Designing a minibinder for a carboxymuconolactone decarboxylase family protein

Target sequence: MNDAMKIVDETLDAICPFDSKTEELLKFALSIKARSAPCVRKHFKGAKKEGASDEEIAYVFALTMRESAGADDCWTHSVIKDCIEETGGSAGPDCDVETKTDCCGSEPEPATVETDASCCGGSC

Starting binder: SFFSASGESAEELIEFMEEFAKEMGLSEEVAKFLLQVVKELIESGSLSPEDIAYWKDIAEMMIELKNE

Co-folded model of the target and the binder:
């Protein structure tokens, strides 16, 4: 175990605003997203040790799958919408500025700006 | 070709997730939710074959860990 990482872990645990079970579940999800099999094993076991049920762990797995898929797609759509709205509405394939800076899972507040049925609302 | 139809890989993932739910001892409600999420992700077209293979690896690992 890396000594520096042990210190980071101890500091994070000391200030964690969640109970130990929730912290392990978060680390489990993050390990799956980071594609680290050793960390996934570690935090699965840690979550179980802290009292997580198999259903809680399975839910976190499903949530991770959902957020992983949505993050890529959502980022592209939001960036395209922002580009269209900032450049005065050149719709479709000609969004030629600032691509791919969106958040995962959900659109940032583009829906509150204007109707945005071009690429993201259509079958683009 | 090397990239099989998404429907075939998707059915394998669904079948594997059904087995996963049984092996993990999930309630019917949670199992149905899990399978629904997988089906909706497949229908969205957002899953790559690489992601499908990875999710299967993770599910298999979880089953192994539960049975230890």
């Amino acid at each position: 175990m890396n000594d520096a990482m042990k210190i980071v872990d101890e500091t994070l645990d000391a200030i964690c605003p969640f109970d130990s079970k929730t912290e392990e579940l978060l680390k489990f999800a993050l390990s799956i997203k980071a594609r680290s099999a050793p960390c996934v094993r570690k935090h699965f076991k840690g979550a179980k040790k802290e009292g997580a049920s198999d259903e809680e762990i399975a839910y976190v797995f499903a949530l991770t799958m959902r957020e992983s898929a949505g993050a890529d797609d959502c980022w592209t759509h939001s960036v395209i919408k922002d580009c269209i709205e900032e450049t005065g509405g050149s719709a479709g394939p000609d969004c030629d500025v600032e691509t791919k800076t969106d958040c995962c899972g959900s659109e940032p507040e583009p829906a509150t700006v204007e109707t945005d049925a071009s690429c993201c609302g259509g079958s683009c | 070709s090397f990239f099989s139809a998404s429907g075939e890989s998707a059915e394998e993932l669904i079948e594997f997730m059904e087995e996963f739910a049984k092996e993990m001892g999930l309630s019917e409600e949670v199992a149905k939710f899990l399978l629904q999420v997988v089906k909706e992700l497949i229908e969205s077209g957002s899953l790559s074959p690489e992601d499908i293979a990875y999710w299967k690896d993770i599910a298999e690992m979880m089953i192994e860990l539960k049975n230890e």

All structures and binding outcomes here are computed predictions, not measurements.

1. Against the parent (the best design so far, here the starting binder), S6Y, L34V and W55H are predicted to give a better binder. In the binder's third helix, H55 keeps tryptophan's contacts with target F61 and M65 but loses I32 and S68. V34 still meets target A62, and Y6 makes no lasting contact. Second-helix residues F33, V37 and L41 gain target A62, R66 and A69, respectively, suggesting that smaller side chains let this helix settle closer. This mutant becomes the parent.

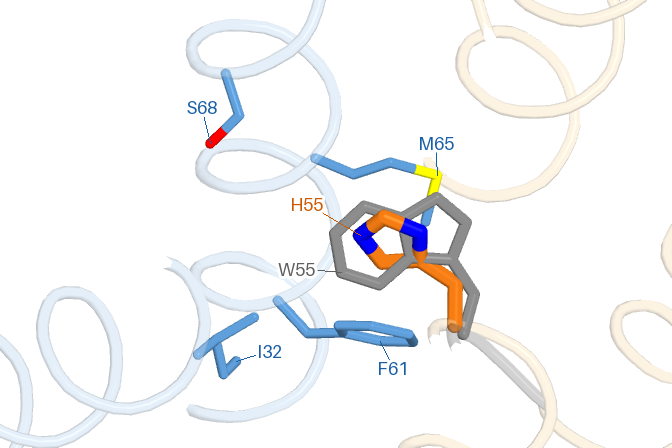
W55H near target I32, F61, M65 and S68, with the old side chain gray, the new one orange and target residues blue. These views use one predicted model apiece and draw its polar contacts as dashes; the text goes by what most predictions agree on, which may be fewer bonds.

2. With D51E, Y54W and L65Q, the binder likely ranks far below the parent. These third-helix replacements preserve the local contacts, including position 51's salt bridge to target R35 and position 54's hydrogen bond to the target I32 backbone. However, binder F33 and V34 lose target A62, so the larger side chains may shift the binder. The parent stays.

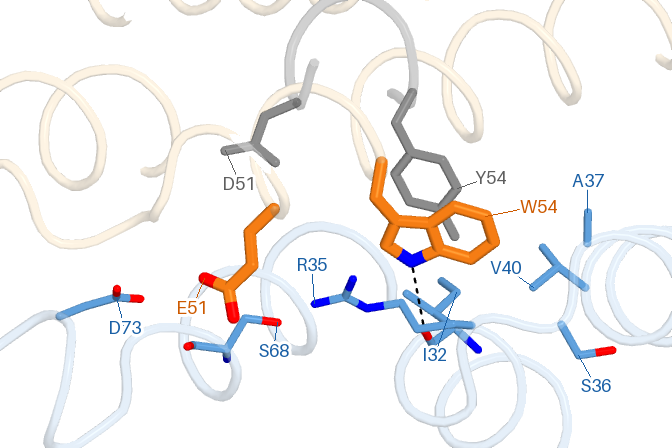
Y54W and D51E near target I32, R35, A37 and S68.

3. For P49L with H55Y, predicted affinity improves over the parent. Y55 lies against target F61 and M65 as histidine did, and position 49 has no lasting target contact either way, so the contacts do not explain the gain. Tyrosine may cover this hydrophobic patch better, or leucine may favor the third helix. Both replacements pass into the new parent.

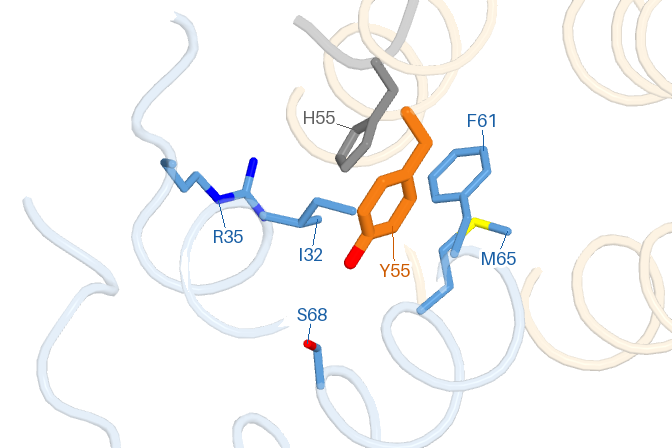
H55Y near target F61 and M65.

4. With S27M, Y55R and I58G in place, predicted binding is far weaker than for the parent. The mutant cannot be placed reliably on the target, so any explanation is tentative. It removes the loop hydroxyl that bonds to target E55, puts a charge where a ring met target F61 and M65, and deletes the side chain touching target V40 and F61.

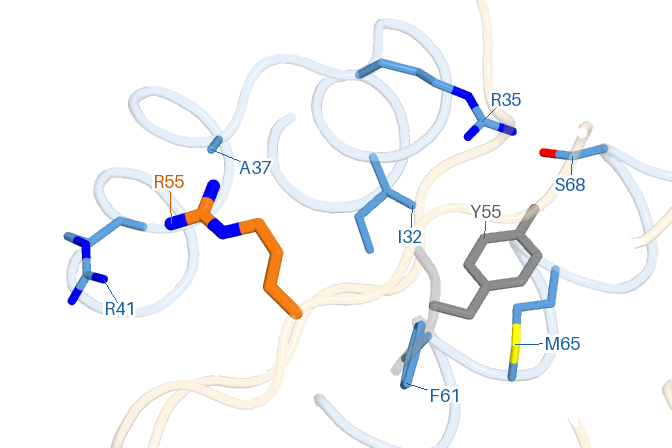
Y55R near target F61 and M65, with the mutant overlaid on the parent's pose.

5. Against the parent, L41F, S48Y and K66Q are predicted to give a much poorer binder. In the second helix, F41 keeps target R66 and A69 but loses M65, while loop residue Y48 only grazes target D72. Q66 replaces a salt bridge to target D54 with a hydrogen bond. The lost charge pair and the bulkier ring are both plausible costs.

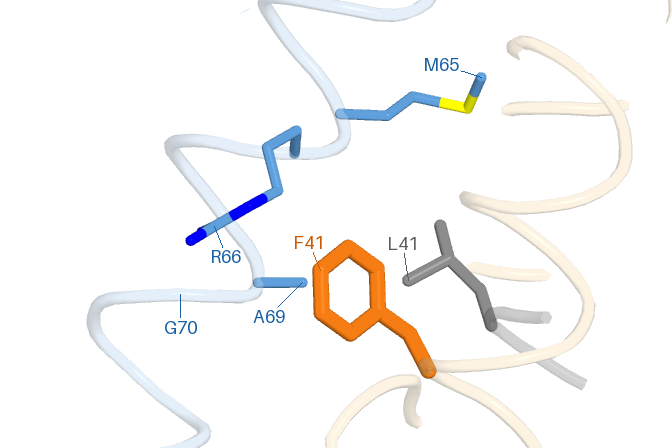
L41F near target M65, R66 and A69.

6. With L49I, E50D and E64D, the binder likely ranks alongside the parent, which is kept. All are conservative third-helix replacements at the margins. Position 49 stays off the target, D50 still brushes target R35, and D64 loses only a faint contact with target R41.

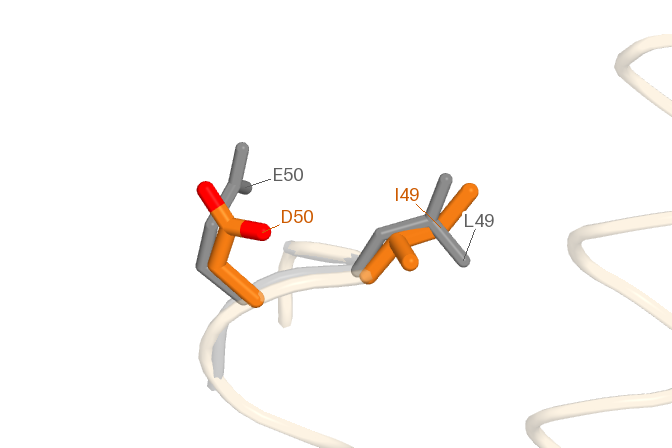
E50D and L49I, with no target residue close enough to draw.

7. For F3Y with E50D, predicted affinity is about level with the parent's, and neither is adopted. Position 3 in the first helix remains off the interface, while D50 now forms a salt bridge with target R35. Binder D51 already pairs with that arginine, so another acid may add little.

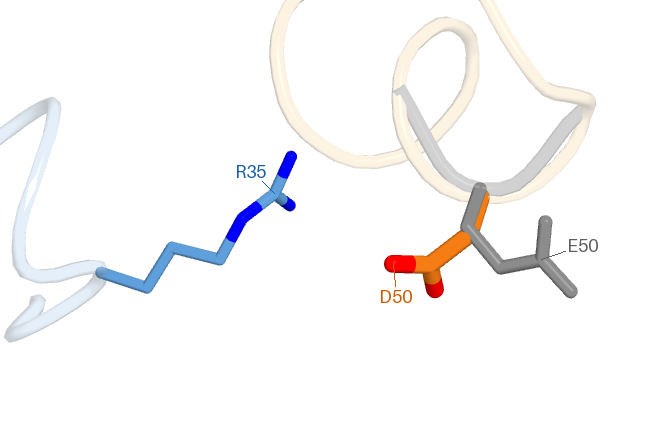
E50D beside target R35.

8. With F20M and Y55H in place, predicted binding is weaker than for the parent. First-helix M20 keeps target F61 but loses A58. H55 adds a hydrogen bond to target S68, yet binder F33 and V37 lose contacts with the target. The result fits a preference for tyrosine over histidine at 55, though losing the ring at 20 could also explain it.

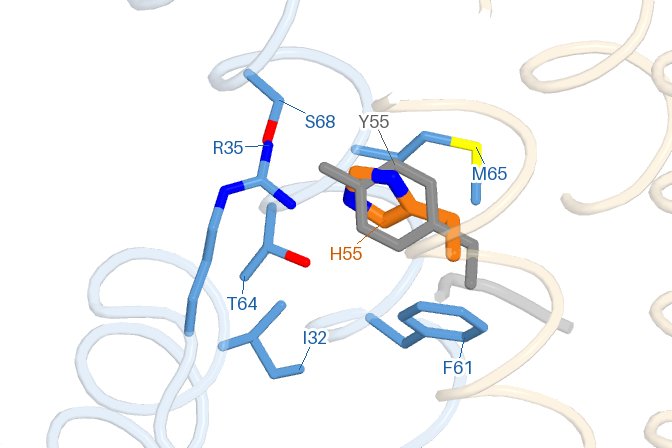
Y55H near target F61, M65 and S68.

9. Against the parent, L26H and V30K are predicted to give a much poorer binder. K30, in the second helix, gains a salt bridge to target E55. However, loop residue H26 loses leucine's contact with target A58, and binder S27 loses its hydrogen bonds to target E55. The new charge pair apparently cannot make up for a disturbed loop.

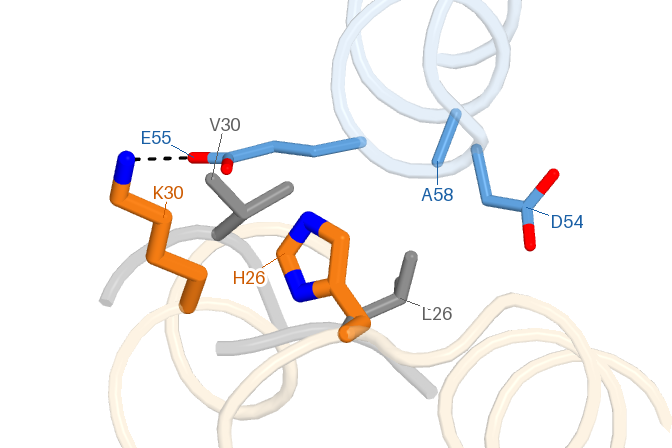
L26H and V30K near target D54, E55 and A58.

10. With F2Y, F20V and E50A, the binder likely ranks far below the parent. Position 2 stays off the target, and A50 remains marginal beside target R35. V20 loses phenylalanine's contacts with target A58 and F61, making it the likeliest cause: valine is hydrophobic but seems too short to reach them.

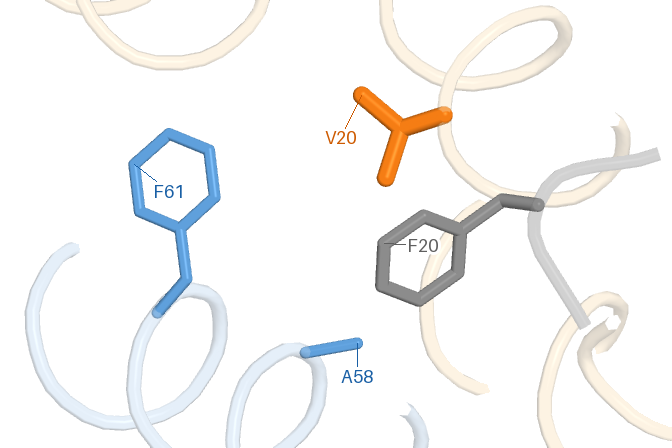
F20V near target A58 and F61.

11. For M62L with E68Q, predicted affinity is about unchanged, so the parent stays. Third-helix L62 still nestles against target F28, F44 and F61, though it loses I57. Terminal Q68 only skims target K45. The aromatic pocket appears to accept another hydrophobic side chain of similar size.

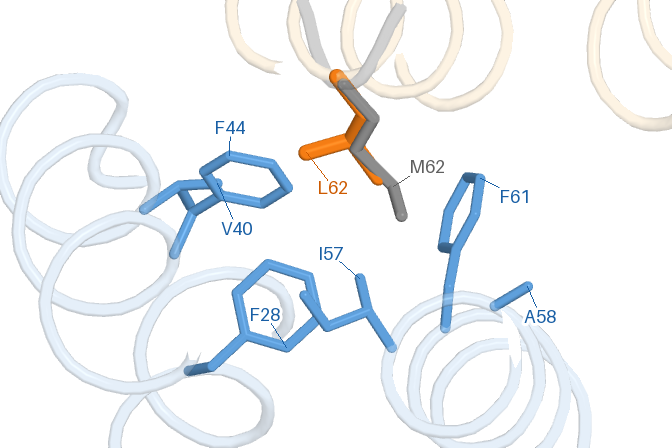
M62L among target F28, F44, I57 and F61.

12. With L47A, E50L and L65Q in place, predicted binding is weaker than for the parent. Loop position 47 is off the interface, and position 50 remains peripheral. Q65 keeps target F44 but trades R41 for K45. Both mutants carrying L65Q fare worse, hinting that a polar amide suits this aromatic neighbor less well than leucine does.

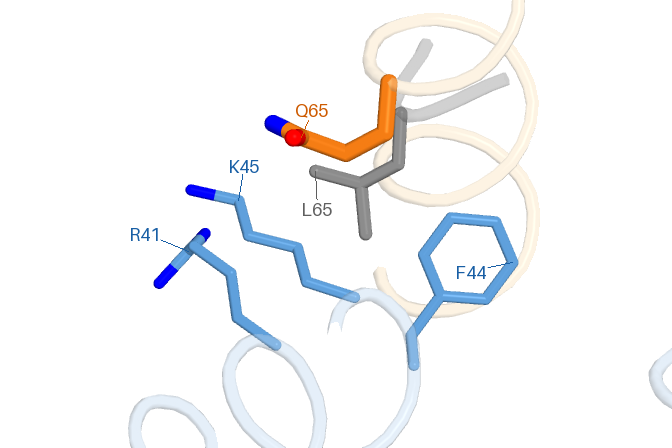
L65Q near target R41, F44 and K45.

13. Against the parent, Y54D and I58Y are predicted to give a poorer binder. Binder D54 gains a salt bridge to target R35 but loses tyrosine's side-chain contact and backbone hydrogen bond with target I32. Y58 reaches target I32 and A37 as well as V40 and F61. These new contacts apparently do not compensate, and the larger ring may crowd its site.

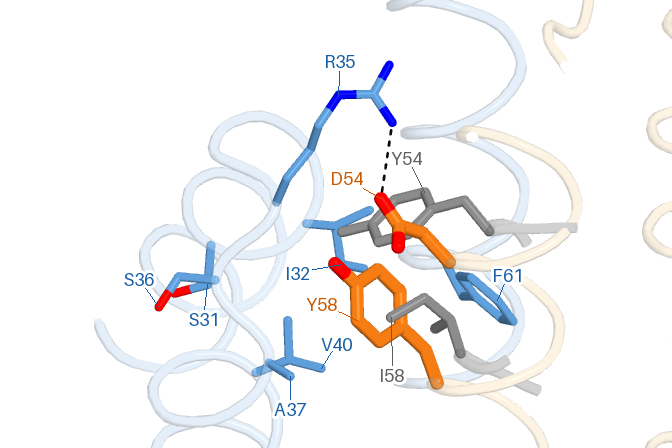
I58Y and Y54D near target I32, R35, A37, V40 and F61.

14. With G45M, Y55M and M62A, the binder likely ranks far below the parent. Loop position 45 makes no lasting contact, and M55 still meets target F61 and M65. A62 keeps target F44 but loses F28, I57 and F61. Since leucine is tolerated here, an underfilled pocket is a likely cause, although the lost ring at 55 may contribute.

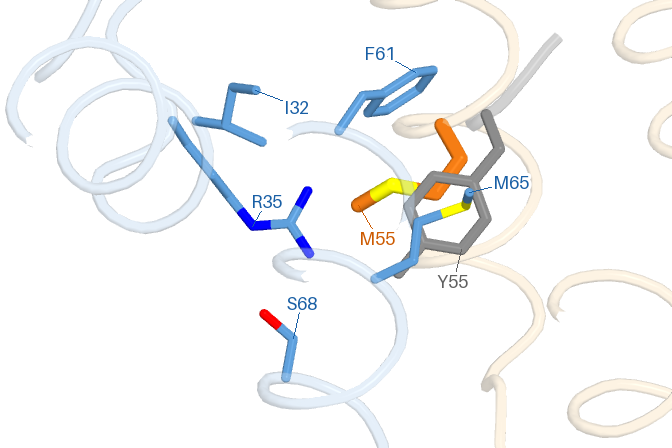
Y55M near target F61 and M65.

15. For L26D with E64D, predicted affinity falls far below the parent's. D26 loses leucine's contacts with target E55 and A58, and binder S27 loses its backbone hydrogen bond to target E55. E64D is tolerated in mutant 6, which points to L26D. Its carboxylate is probably repelled by target D54 and E55.

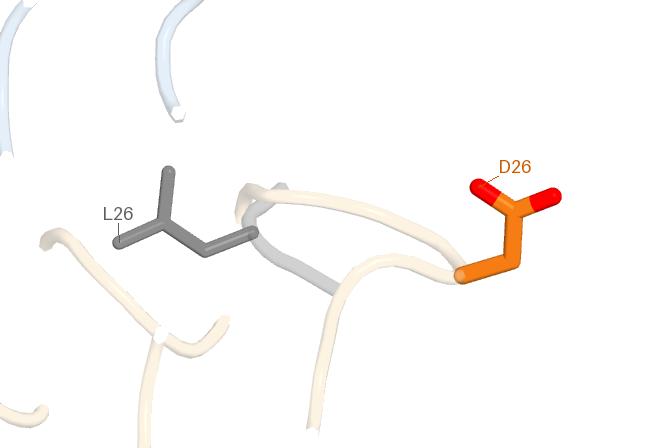
L26D with the parent overlaid on the mutant's pose and no target residue close enough to draw.

16. With D51E and Y54N in place, predicted binding is weaker than for the parent. E51 keeps the salt bridge to target R35 but approaches the like-charged target D72. N54 only brushes target I32 and R35 and lacks the backbone hydrogen bond. Repulsion and lost surface coverage may both matter.

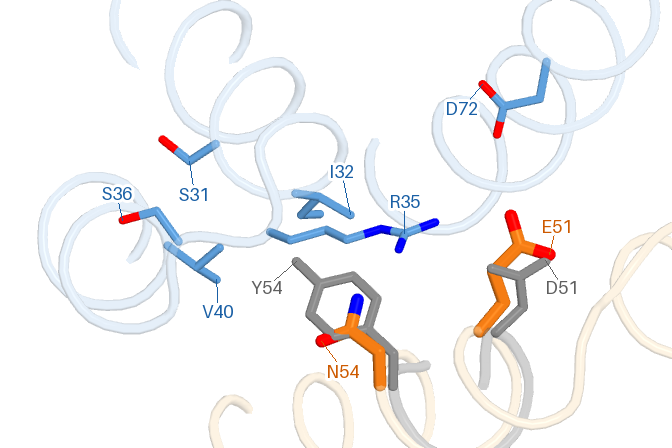
Y54N and D51E near target I32, R35 and D72.

17. Against the parent, F2D and Y54K are predicted to give a poorer binder. Position 2 remains off the interface. K54 loses tyrosine's hold on target I32 and brings a positive charge beside target R35, which is probably the larger cost.

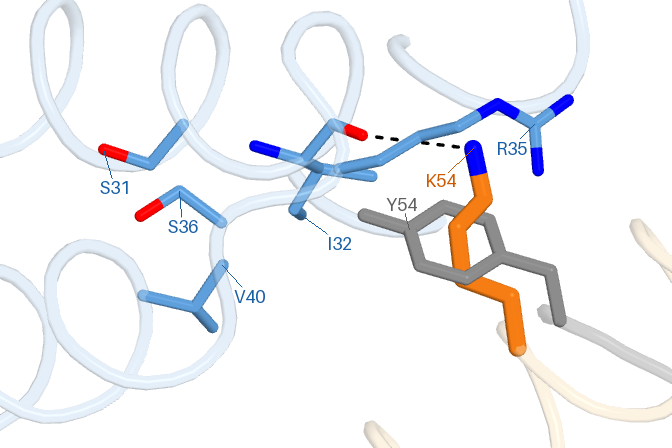
Y54K near target I32 and R35.

18. With F20Y, S27L and M61P, the binder likely ranks far below the parent. Y20 keeps target A58 but loses F61, and L27 retains the backbone hydrogen bond to target E55 but not the side-chain one. P61 loses target A37 and V40, keeping only R41, and proline probably distorts the third helix. Any of these could contribute.

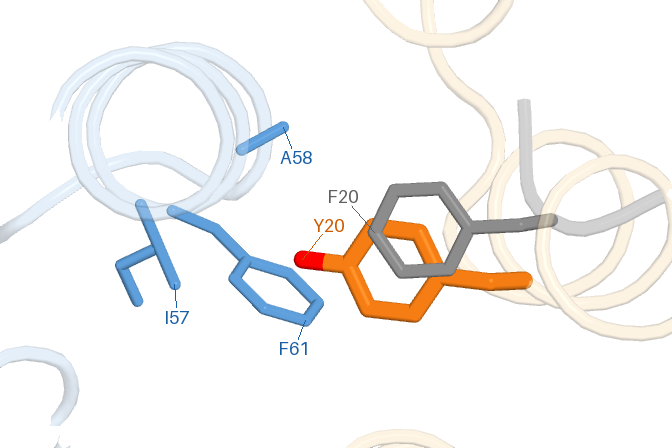
F20Y near target I57, A58 and F61.

The best design overall is mutant 3, which carries S6Y, L34V, P49L and W55Y relative to the start and is predicted to bind better, with a confidently modelled interface.

Final binder: SFFSAYGESAEELIEFMEEFAKEMGLSEEVAKFVLQVVKELIESGSLSLEDIAYYKDIAEMMIELKNE

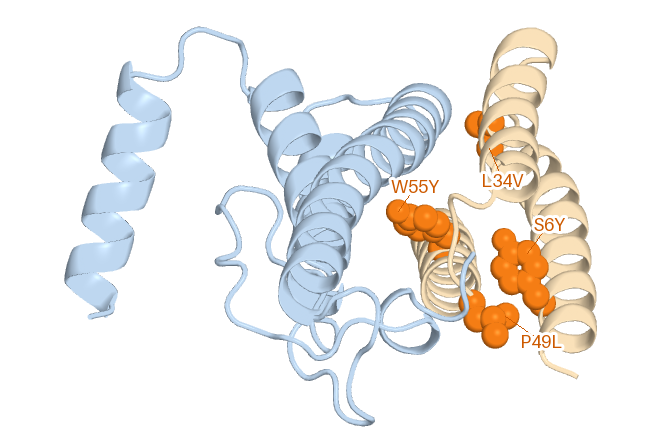
The final complex, with the target pale blue, the binder pale orange and side chains that differ from the start as orange spheres.

Because every mutant combines replacements, preferences at single positions are inferences. The predictions favor hydrophobic cover around target F61, supplied by binder F20, Y55, I58 and M62. Position 62 accepts methionine or leucine, while M61 and L65 extend the cover toward target V40 and F44. Along the second helix, binder F33, V34, V37 and L41 suit the stretch from target Y59 to A69.

At the edges, the predictions favor binder L26 and S27 against target E55, K66 paired with target D54, and D51 paired with target R35. Binder Y54 offers both a ring and a hydrogen bond to target I32, and every mutant replacing it fares worse, even with tryptophan. The predictions argue against shrinking binder positions 20, 58 or 62, placing polar residues at 26, putting positive charge near target R35, or introducing proline mid-helix. Extra salt bridges bring no predicted gain in these mutants, particularly when hydrophobic contacts are lost with them.